Substitutions in a minibinder against a bacterial IS200/IS605 family transposase

Target transposase: MDYRYGSHTVYQIEYHFVWVTKYRYKVLQGEVALRVRELVRQTCEAFEIRIVKGVVSSDHVHILVSAPPELAPSEIMRRLKGRTASKLFEEYSHLKKRFWGRHLWARGYFCATVGQMTEEMIKQYLEHHFEPSRDDNFRAEPPSRDAS

Starting 72-residue binder: ESIEEELMKSIMKLVPKEDYSDIYKYAKKLRKEMGDDYKKEDDLYDKIKAYAKKNGYSLTTVNNLYVVVLLQ

The predicted pose of the binder on its target:
């Protein structure tokens, strides 16, 4: 019983998370998109969350992650949304102005546990939206649409 | 587009099969009501929350449906 791998290797939970910019403003482009990717990566690393695959799009972020079972999805999202909003408003005055320094992200988030019959579809979707970059596990979508 | 369809399939696995048609119709109705006026997104969330309460759906279902409607 004491020799099982359940506590650190076999029993992590995979989640697909999606969250959206407030009012679906297309502000996650260029250096902002790259910074969101880096902040998400840093936060995940700090909490032993592994990014399996992900994309930063112009108005939403979606990631497939492997996380410790003791971290609730709401806690993961609170940290990701909070850290990214705080740092982006600090670093990009045009974002702070556009959102009046308030909410970068719309409330809520999509969460699906992998293994509830969506894992293959989620991976295919993520692959369909981007060509591989040098960092194949987490990409920023290039600016393909005008930002308002 | 295709992301919205895939996410919607995930929601269907959170609710009883007999509710699928009603949930599809409801999501379409909400999308049409919002149109391009994303300033209505908080009202949208509150409507979905009330809908889920009436049907006994979880907060996860509320959040998932909300995001899907926003991204349609």
């Amino acid at each position: 019983m004491d020799y099982r791998y359940g506590s650190h290797t076999v029993y992590q939970i995979e989640y697909h998370f999606v969250w959206v910019t407030k009012y679906r403003y297309k502000v996650l482009q260029g250096e902002v998109a790259l910074r969101v990717r880096e902040l998400v990566r840093q936060t995940c690393e700090a909490f032993e969350i592994r990014i399996v695959k992900g994309v930063v799009s112009s108005d939403h972020v979606h990631i497939l992650v492997s996380a410790p079972p003791e971290l609730a999805p709401s806690e993961i999202m609170r940290r990701l949304k909070g850290r990214t909003a705080s740092k982006l408003f600090e670093e990009y005055s045009h974002l702070k102005k556009r959102f009046w320094g308030r909410h970068l992200w719309a409330r809520g988030y999509f969460c699906a546990t992998v293994g509830q019959m969506t894992e293959e579809m989620i991976k295919q979707y993520l692959e369909h939206h981007f060509e591989p970059s040098r960092d194949d596990n987490f990409r920023a979508e290039p600016p393909s649409r005008d930002a308002s | 587009e295709s992301i919205e369809e895939e996410l919607m399939k995930s929601i269907m696995k959170l609710v009883p099969k007999e509710d699928y048609s009603d949930i599809y119709k409801y999501a379409k109705k909400l999308r049409k009501e919002m149109g391009d006026d994303y300033k209505k997104e908080d009202d949208l969330y509150d409507k979905i929350k009330a809908y889920a309460k009436k049907n006994g759906y979880s907060l996860t279902t509320v959040n998932n449906l909300y995001v899907v409607v926003l991204l349609q």

The site combined a largely hydrophobic strand surface (target V18, V20 and F110) with loops carrying basic and aromatic side chains (target K22, Y23, R24, R107 and Y109). Binder helices 1 and 4 covered the strands with L7, V67 and L71. Helix 3 offered E41, D42 and D46 to the positive charges, and Y38, in the loop before it, lay against target Y23 and R24. All structures and binding effects here were computed rather than measured, and may be mistaken.

Each mutant was made from the parent, meaning the best design up to that point, and compared with it. Substitutions were carried forward only where a new parent is named.

Y45D/L71Y lowered predicted affinity sharply. Binder Y71 gained a hydrogen bond to target H60 and reached V18, but gave up leucine's contact with V20. In helix 3, D45 replaced aromatic packing against target R107 with a salt bridge, while binder D46 lost its own, so the added acid seemed only to displace an existing pairing.

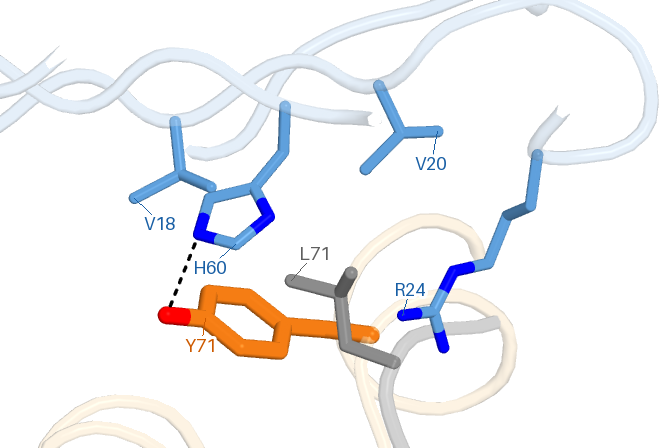
L71Y, with the old side chain in gray, the new one in orange, and target V18, V20, R24 and H60 in blue. Dashes in these pictures mark polar contacts in a single prediction; the discussion ignores those that don't recur across predictions.

With L7V/Y38M/V67W, computed binding went far down. The binder could not be placed reliably, leaving its new contacts unknown. Its L7 and V67 had both rested on target F110, so shrinking one while greatly enlarging the other may have spoiled the fit.

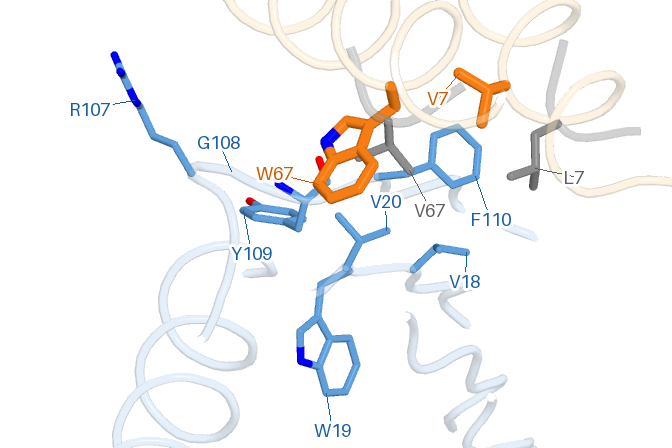
V67W and L7V beside target V18, V20, Y109 and F110.

Y38F/N63Q/L71Y was predicted to bind much more weakly. Binder F38 kept the ring contacts but lacked the hydroxyl to hydrogen-bond with target R24, while Q63 settled against target Y109. Binder Y71 again traded target V20 for V18, suggesting that leucine suited this spot better.

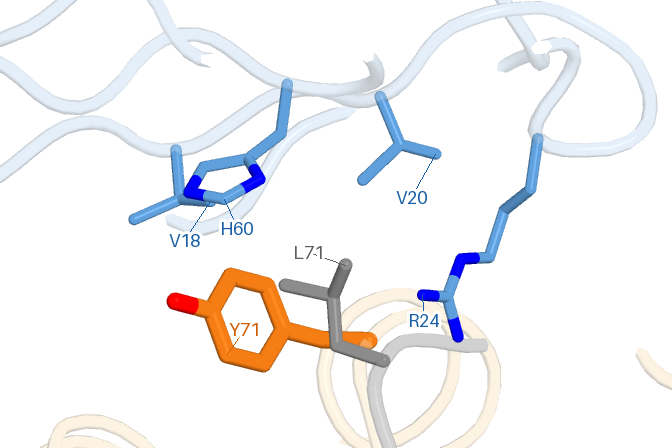
L71Y among target V18, V20, R24 and H60.

The predicted effect of E6R/K39Y/D42I was strongly negative, and no dependable complex emerged. Binder D42 had formed salt bridges with target K22 and R107, which isoleucine cannot do. That loss was a plausible cause, though the three substitutions were not separated.

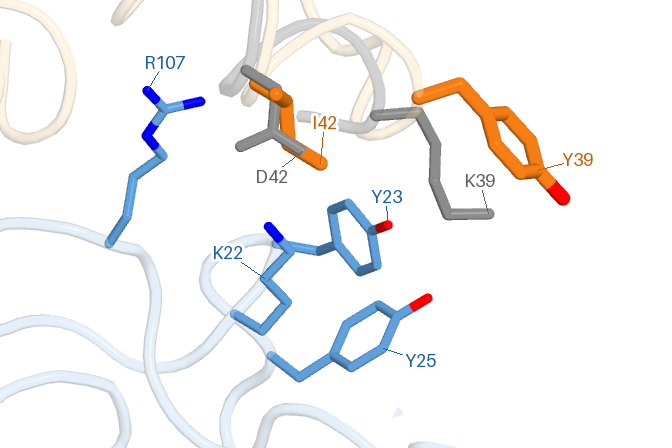
K39Y and D42I, laid onto the parent's pose, near target K22, Y23 and R107.

L7A/S10I/V67A underperformed badly in silico. Both alanines still touched target F110, and binder I10 added target A112, but A67 no longer reached target V18 or Y109. Binder L71 also lost target H60. The extra bulk at position 10 apparently could not make up for thinner packing over the strands.

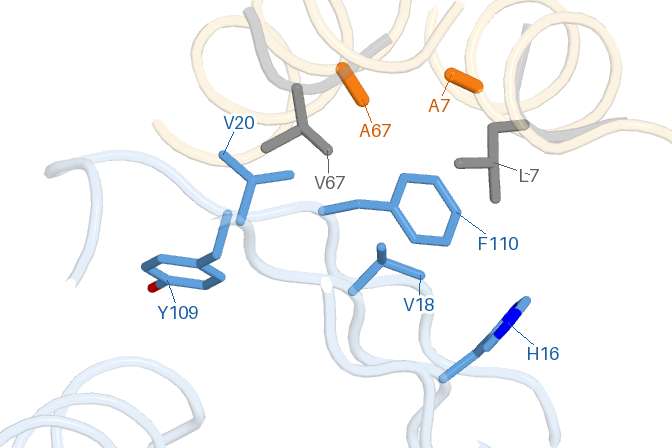
V67A and L7A facing target V18, Y109 and F110.

Predicted affinity fell steeply with L7R/E41V, and the binder's placement became uncertain. A charge now stood where leucine had covered target F110, and valine could not reproduce the salt bridge from binder E41 to target K22. Either change could have contributed.

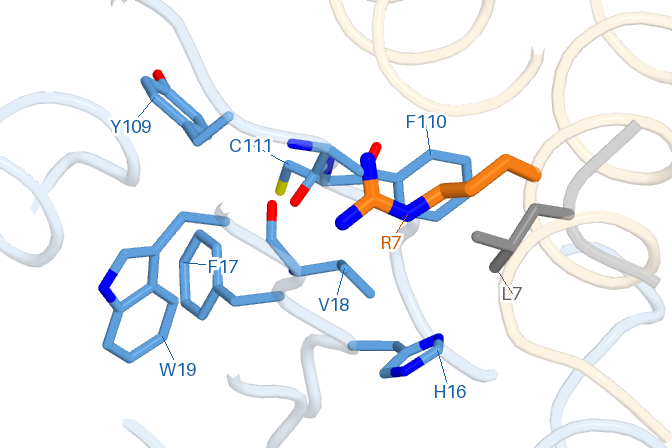
L7R, laid onto the parent's pose, near target H16, V18 and F110.

For I3L/E41N/N63S, computed binding went down. Binder L3 made firmer contact with target H60 and H62, and S63 hydrogen-bonded to the backbone of target Y109. The short, neutral N41, however, lost the salt bridge to target K22 and the bond to the Y23 backbone, which may have outweighed those gains.

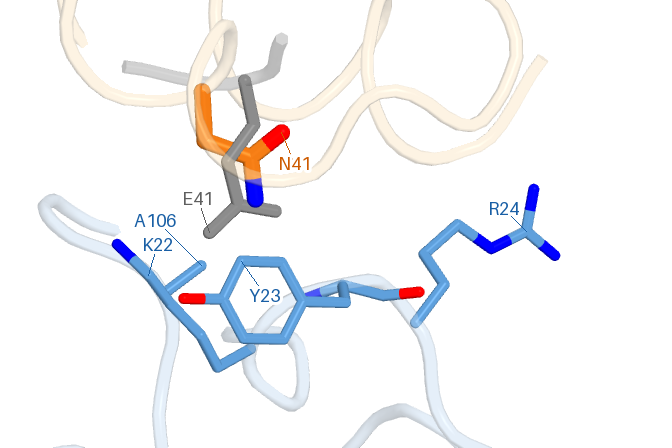
E41N beside target K22, Y23 and A106.

E41M/D42E/N64S was predicted to bind more weakly. Binder E42 preserved the salt bridges, and S64 still bonded to the backbone of target C111. The clearest change was at binder position 41, where methionine lay against target Y23 but lost glutamate's polar links and its contact with K22.

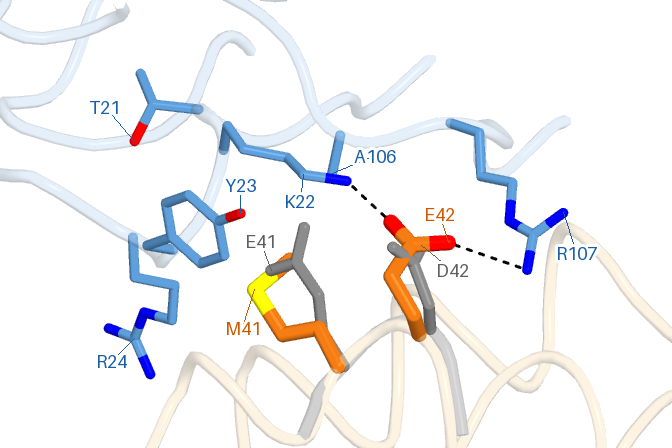
E41M and D42E with target K22, Y23 and R107.

E41Q/N63D/Y66F had a negative predicted effect. Binder F66 met target R107 as tyrosine had, and D63 only grazed target Y109. Binder Q41 stayed against target Y23 without the salt bridge or backbone hydrogen bond, again suggesting a cost to loosening the hold on that loop.

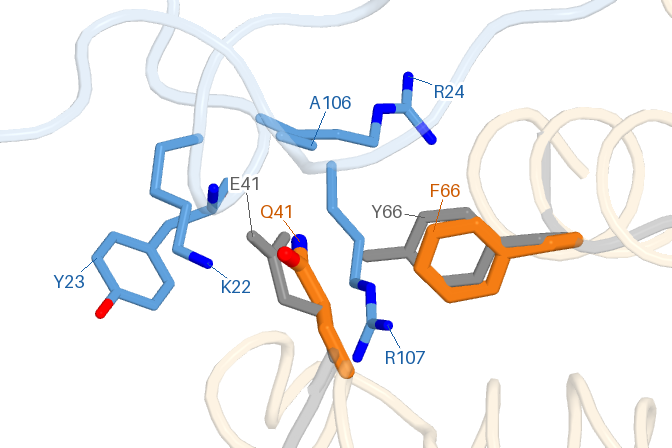
E41Q and Y66F near target K22, Y23 and R107.

K13M/Y38H/K39I left predicted affinity about the same, and the parent was retained. Binder H38 and I39 preserved the packing around target Y23, and position 13 had no lasting contact before or after. The hydrogen bond from binder Y38 to target R24 disappeared, so it was probably dispensable.

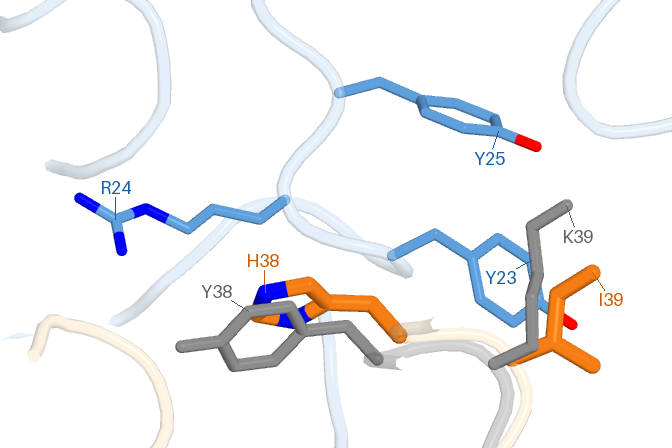
Y38H and K39I against target Y23, R24 and Y25.

With L7F/N63Q, predicted affinity rose, and this mutant became the parent. Where binder L7 had touched only target F110, F7 also reached H16, V18 and H62. Binder Q63 turned a glancing approach to target G108 and Y109 into closer packing. A broad aromatic ring plausibly covered the strands better, but neither substitution was tested alone.

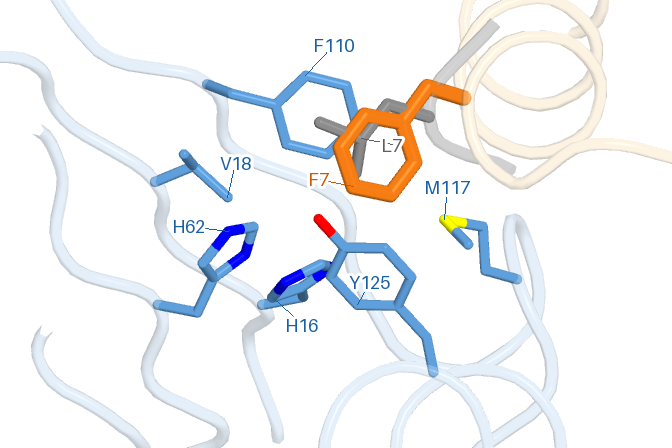
L7F among target H16, V18, H62 and F110.

E41D/L71Q sent computed binding far down. Binder D41 kept the interactions that glutamate had made. Q71 hydrogen-bonded to target H60 but left R24, while binder F7 lost target V18 and binder E4 came near the like charge of target E141. Placing a polar amide against hydrophobic target V20 may have cost more than the new bond returned.

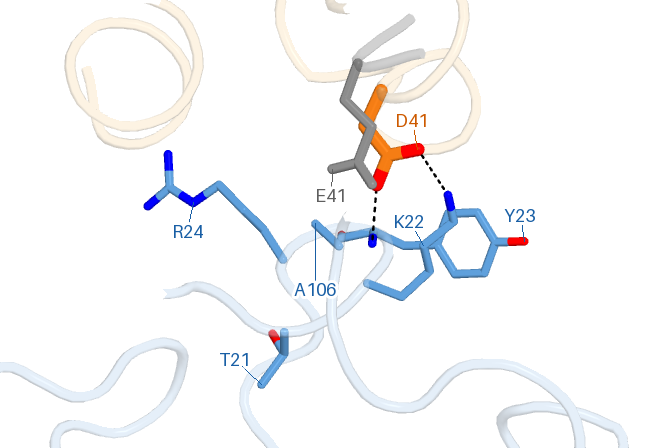
E41D next to target K22, Y23 and R24.

S10N/D46Q was predicted to bind far more weakly. Binder N10 sat more closely against target F110 and A112 than serine had, whereas neutral Q46 lost the salt bridge to target R107 and scarcely reached it. Both the missing charge and crowding at position 10 were possible explanations.

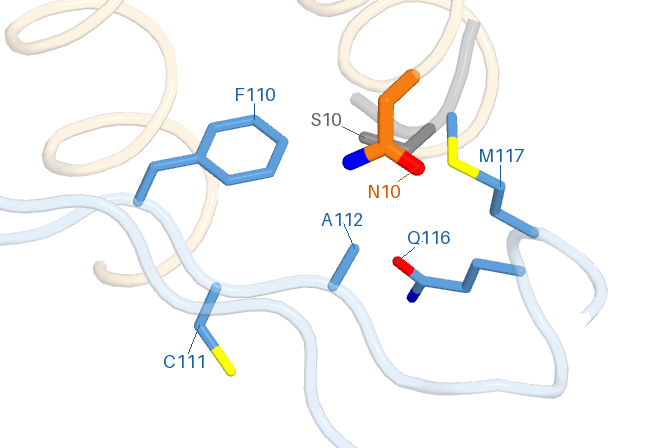
S10N beside target F110, C111 and A112.

E6M/L70W underperformed by a wide margin in silico. Binder M6 found target Y125, and W70 added target Y23 while keeping leucine's contacts, although neighboring binder L71 lost its packing against target R24. These mostly added contacts did not explain so large a drop.

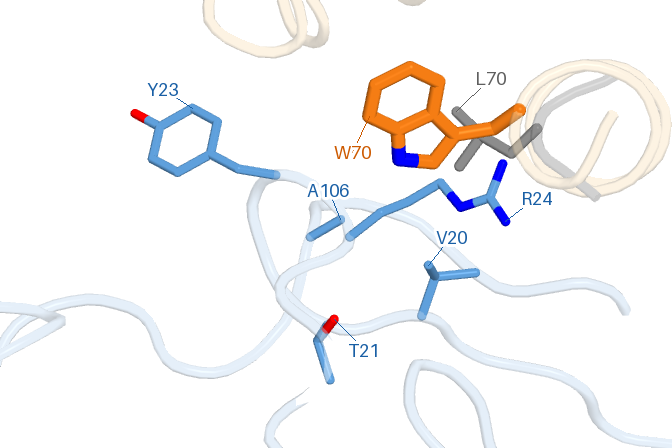
L70W with target V20, Y23 and R24.

E41M/T60Q/Q63D was predicted to bind more tightly and became the parent. In helix 4, T60 had only brushed target C111, whereas Q60 lay against target Y109 and hydrogen-bonded to its side chain and backbone. Binder D63 also bonded to that backbone. M41 gave up glutamate's polar links but packed against target K22, Y23 and A106.

The pose shifted as well, bringing binder E6 onto target F110 and binder K13 into a hydrogen bond with the target T113 backbone, while binder F7 and L70 left target V18 and V20, respectively. M41 and D63 had each appeared in mutants with lower predicted affinity, so their value may have depended on Q60 and the new pose.

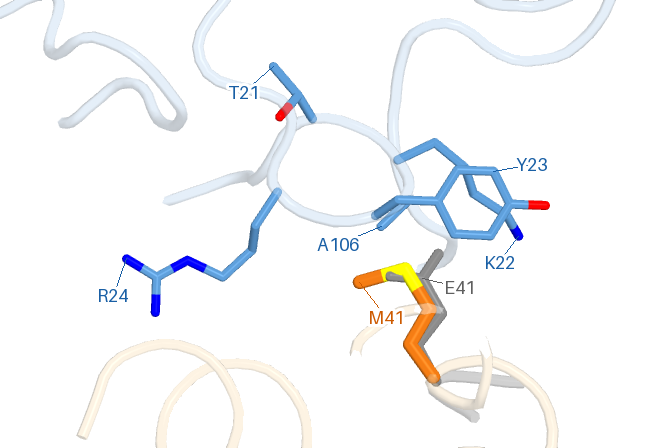
E41M facing target K22, Y23 and A106.

S10E/Q60K had a large negative predicted effect. Binder K60 lost all of glutamine's interactions with target Y109, and E10 lost serine's contact with target A112. The pose moved again, detaching binder E6 from target H16 and F110, and K13 from target T113. This fitted an anchoring role for Q60, although the change at position 10 could also have been responsible.

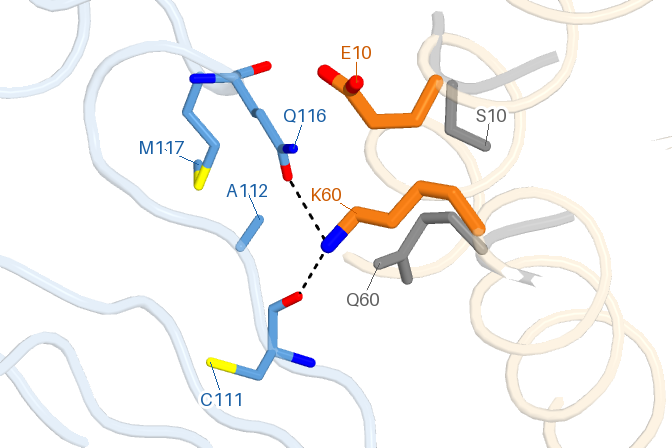
Q60K and S10E near target C111 and A112, with the parent laid onto the new pose.

Computed binding dropped steeply for F7W/Y45A, which gave no trustworthy bound arrangement. Tryptophan may have been too large for the place binder F7 held against target F110, and alanine removed the ring that had lain along target R107.

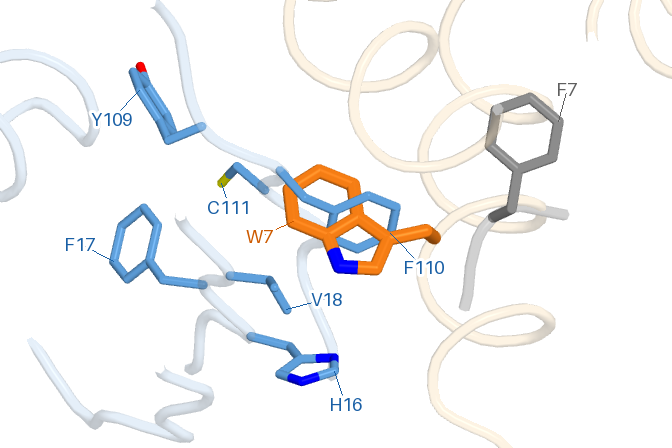
F7W, laid onto the parent's pose, beside target H16, V18 and F110.

E6R/D42E/Q60T greatly reduced predicted affinity and left the binding geometry unresolved. In the parent, E6 had hydrogen-bonded to target H16, D42 had paired with target K22 and R107, and Q60 had held target Y109. Reversing the first residue's charge, lengthening the second and shortening the third could each have disturbed the interface.

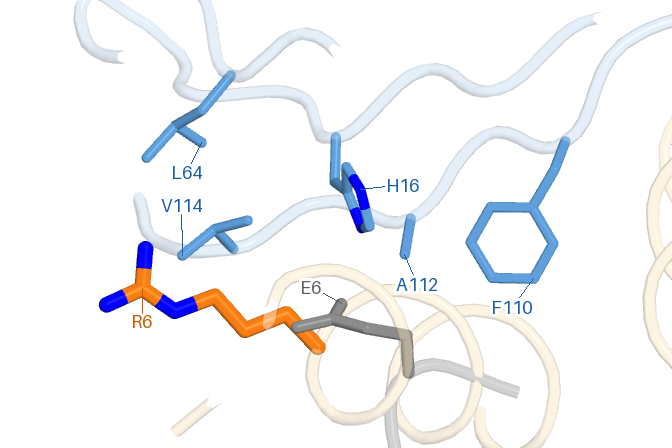
E6R, laid onto the parent's pose, near target H16, F110 and A112.

K13A/M41A underperformed in silico. Neither alanine kept a stable contact, so the bond to the target T113 backbone and methionine's packing against target K22, Y23 and A106 were gone. Binder E6 also lost its packing. New contacts from binder Q60, Y66 and L70 apparently did not compensate.

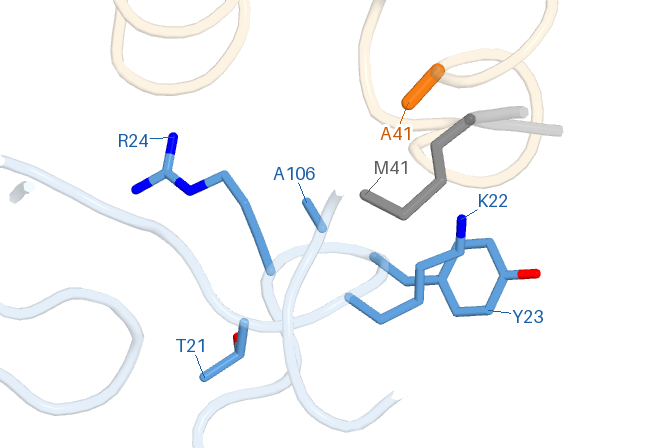
M41A opposite target K22, Y23 and A106.

The best design overall was L7F/E41M/T60Q/N63D relative to the start. It had a confidently modelled interface and was predicted to bind more tightly than the starting binder.

Final binder: ESIEEEFMKSIMKLVPKEDYSDIYKYAKKLRKEMGDDYKKMDDLYDKIKAYAKKNGYSLQTVDNLYVVVLLQ

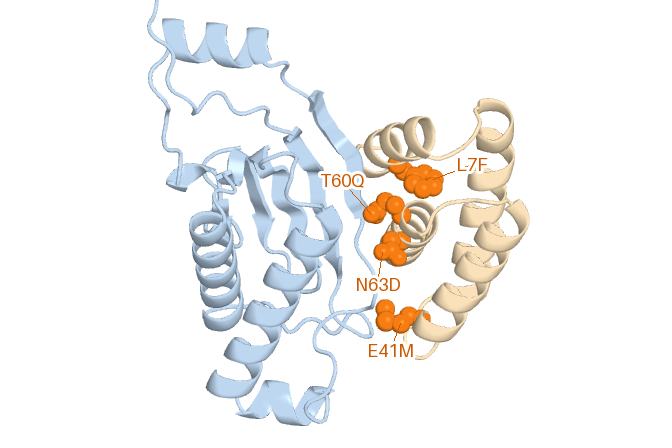
The whole final complex, with the target in pale blue, the binder in pale orange, and side chains that differ from the start as orange spheres.

The predictions favored well-fitted hydrophobic side chains over the target's strands: binder F7 on target F110, V67 against target V18, Y109 and F110, and L71 against target V20 and H60. Beside these they favored hydrogen-bonding groups, with binder Q60 and D63 engaging target Y109, and N64 and K13 reaching the backbones of target C111 and T113. The basic loops were best matched by binder acids D42 and D46, flanked by rings at 38 and 45. At binder position 41, the favored designs kept contact with both target K22 and Y23, through glutamate at first and methionine in the shifted pose.

The predictions disfavored mutants that removed the acid at binder position 42 or 46, enlarged S10, put tyrosine or glutamine at 71, shrank 7 or 67, introduced arginine at 6 or 7, or placed tryptophan at 7, 67 or 70. Because every mutant combined substitutions, these preferences for individual positions remained inferences.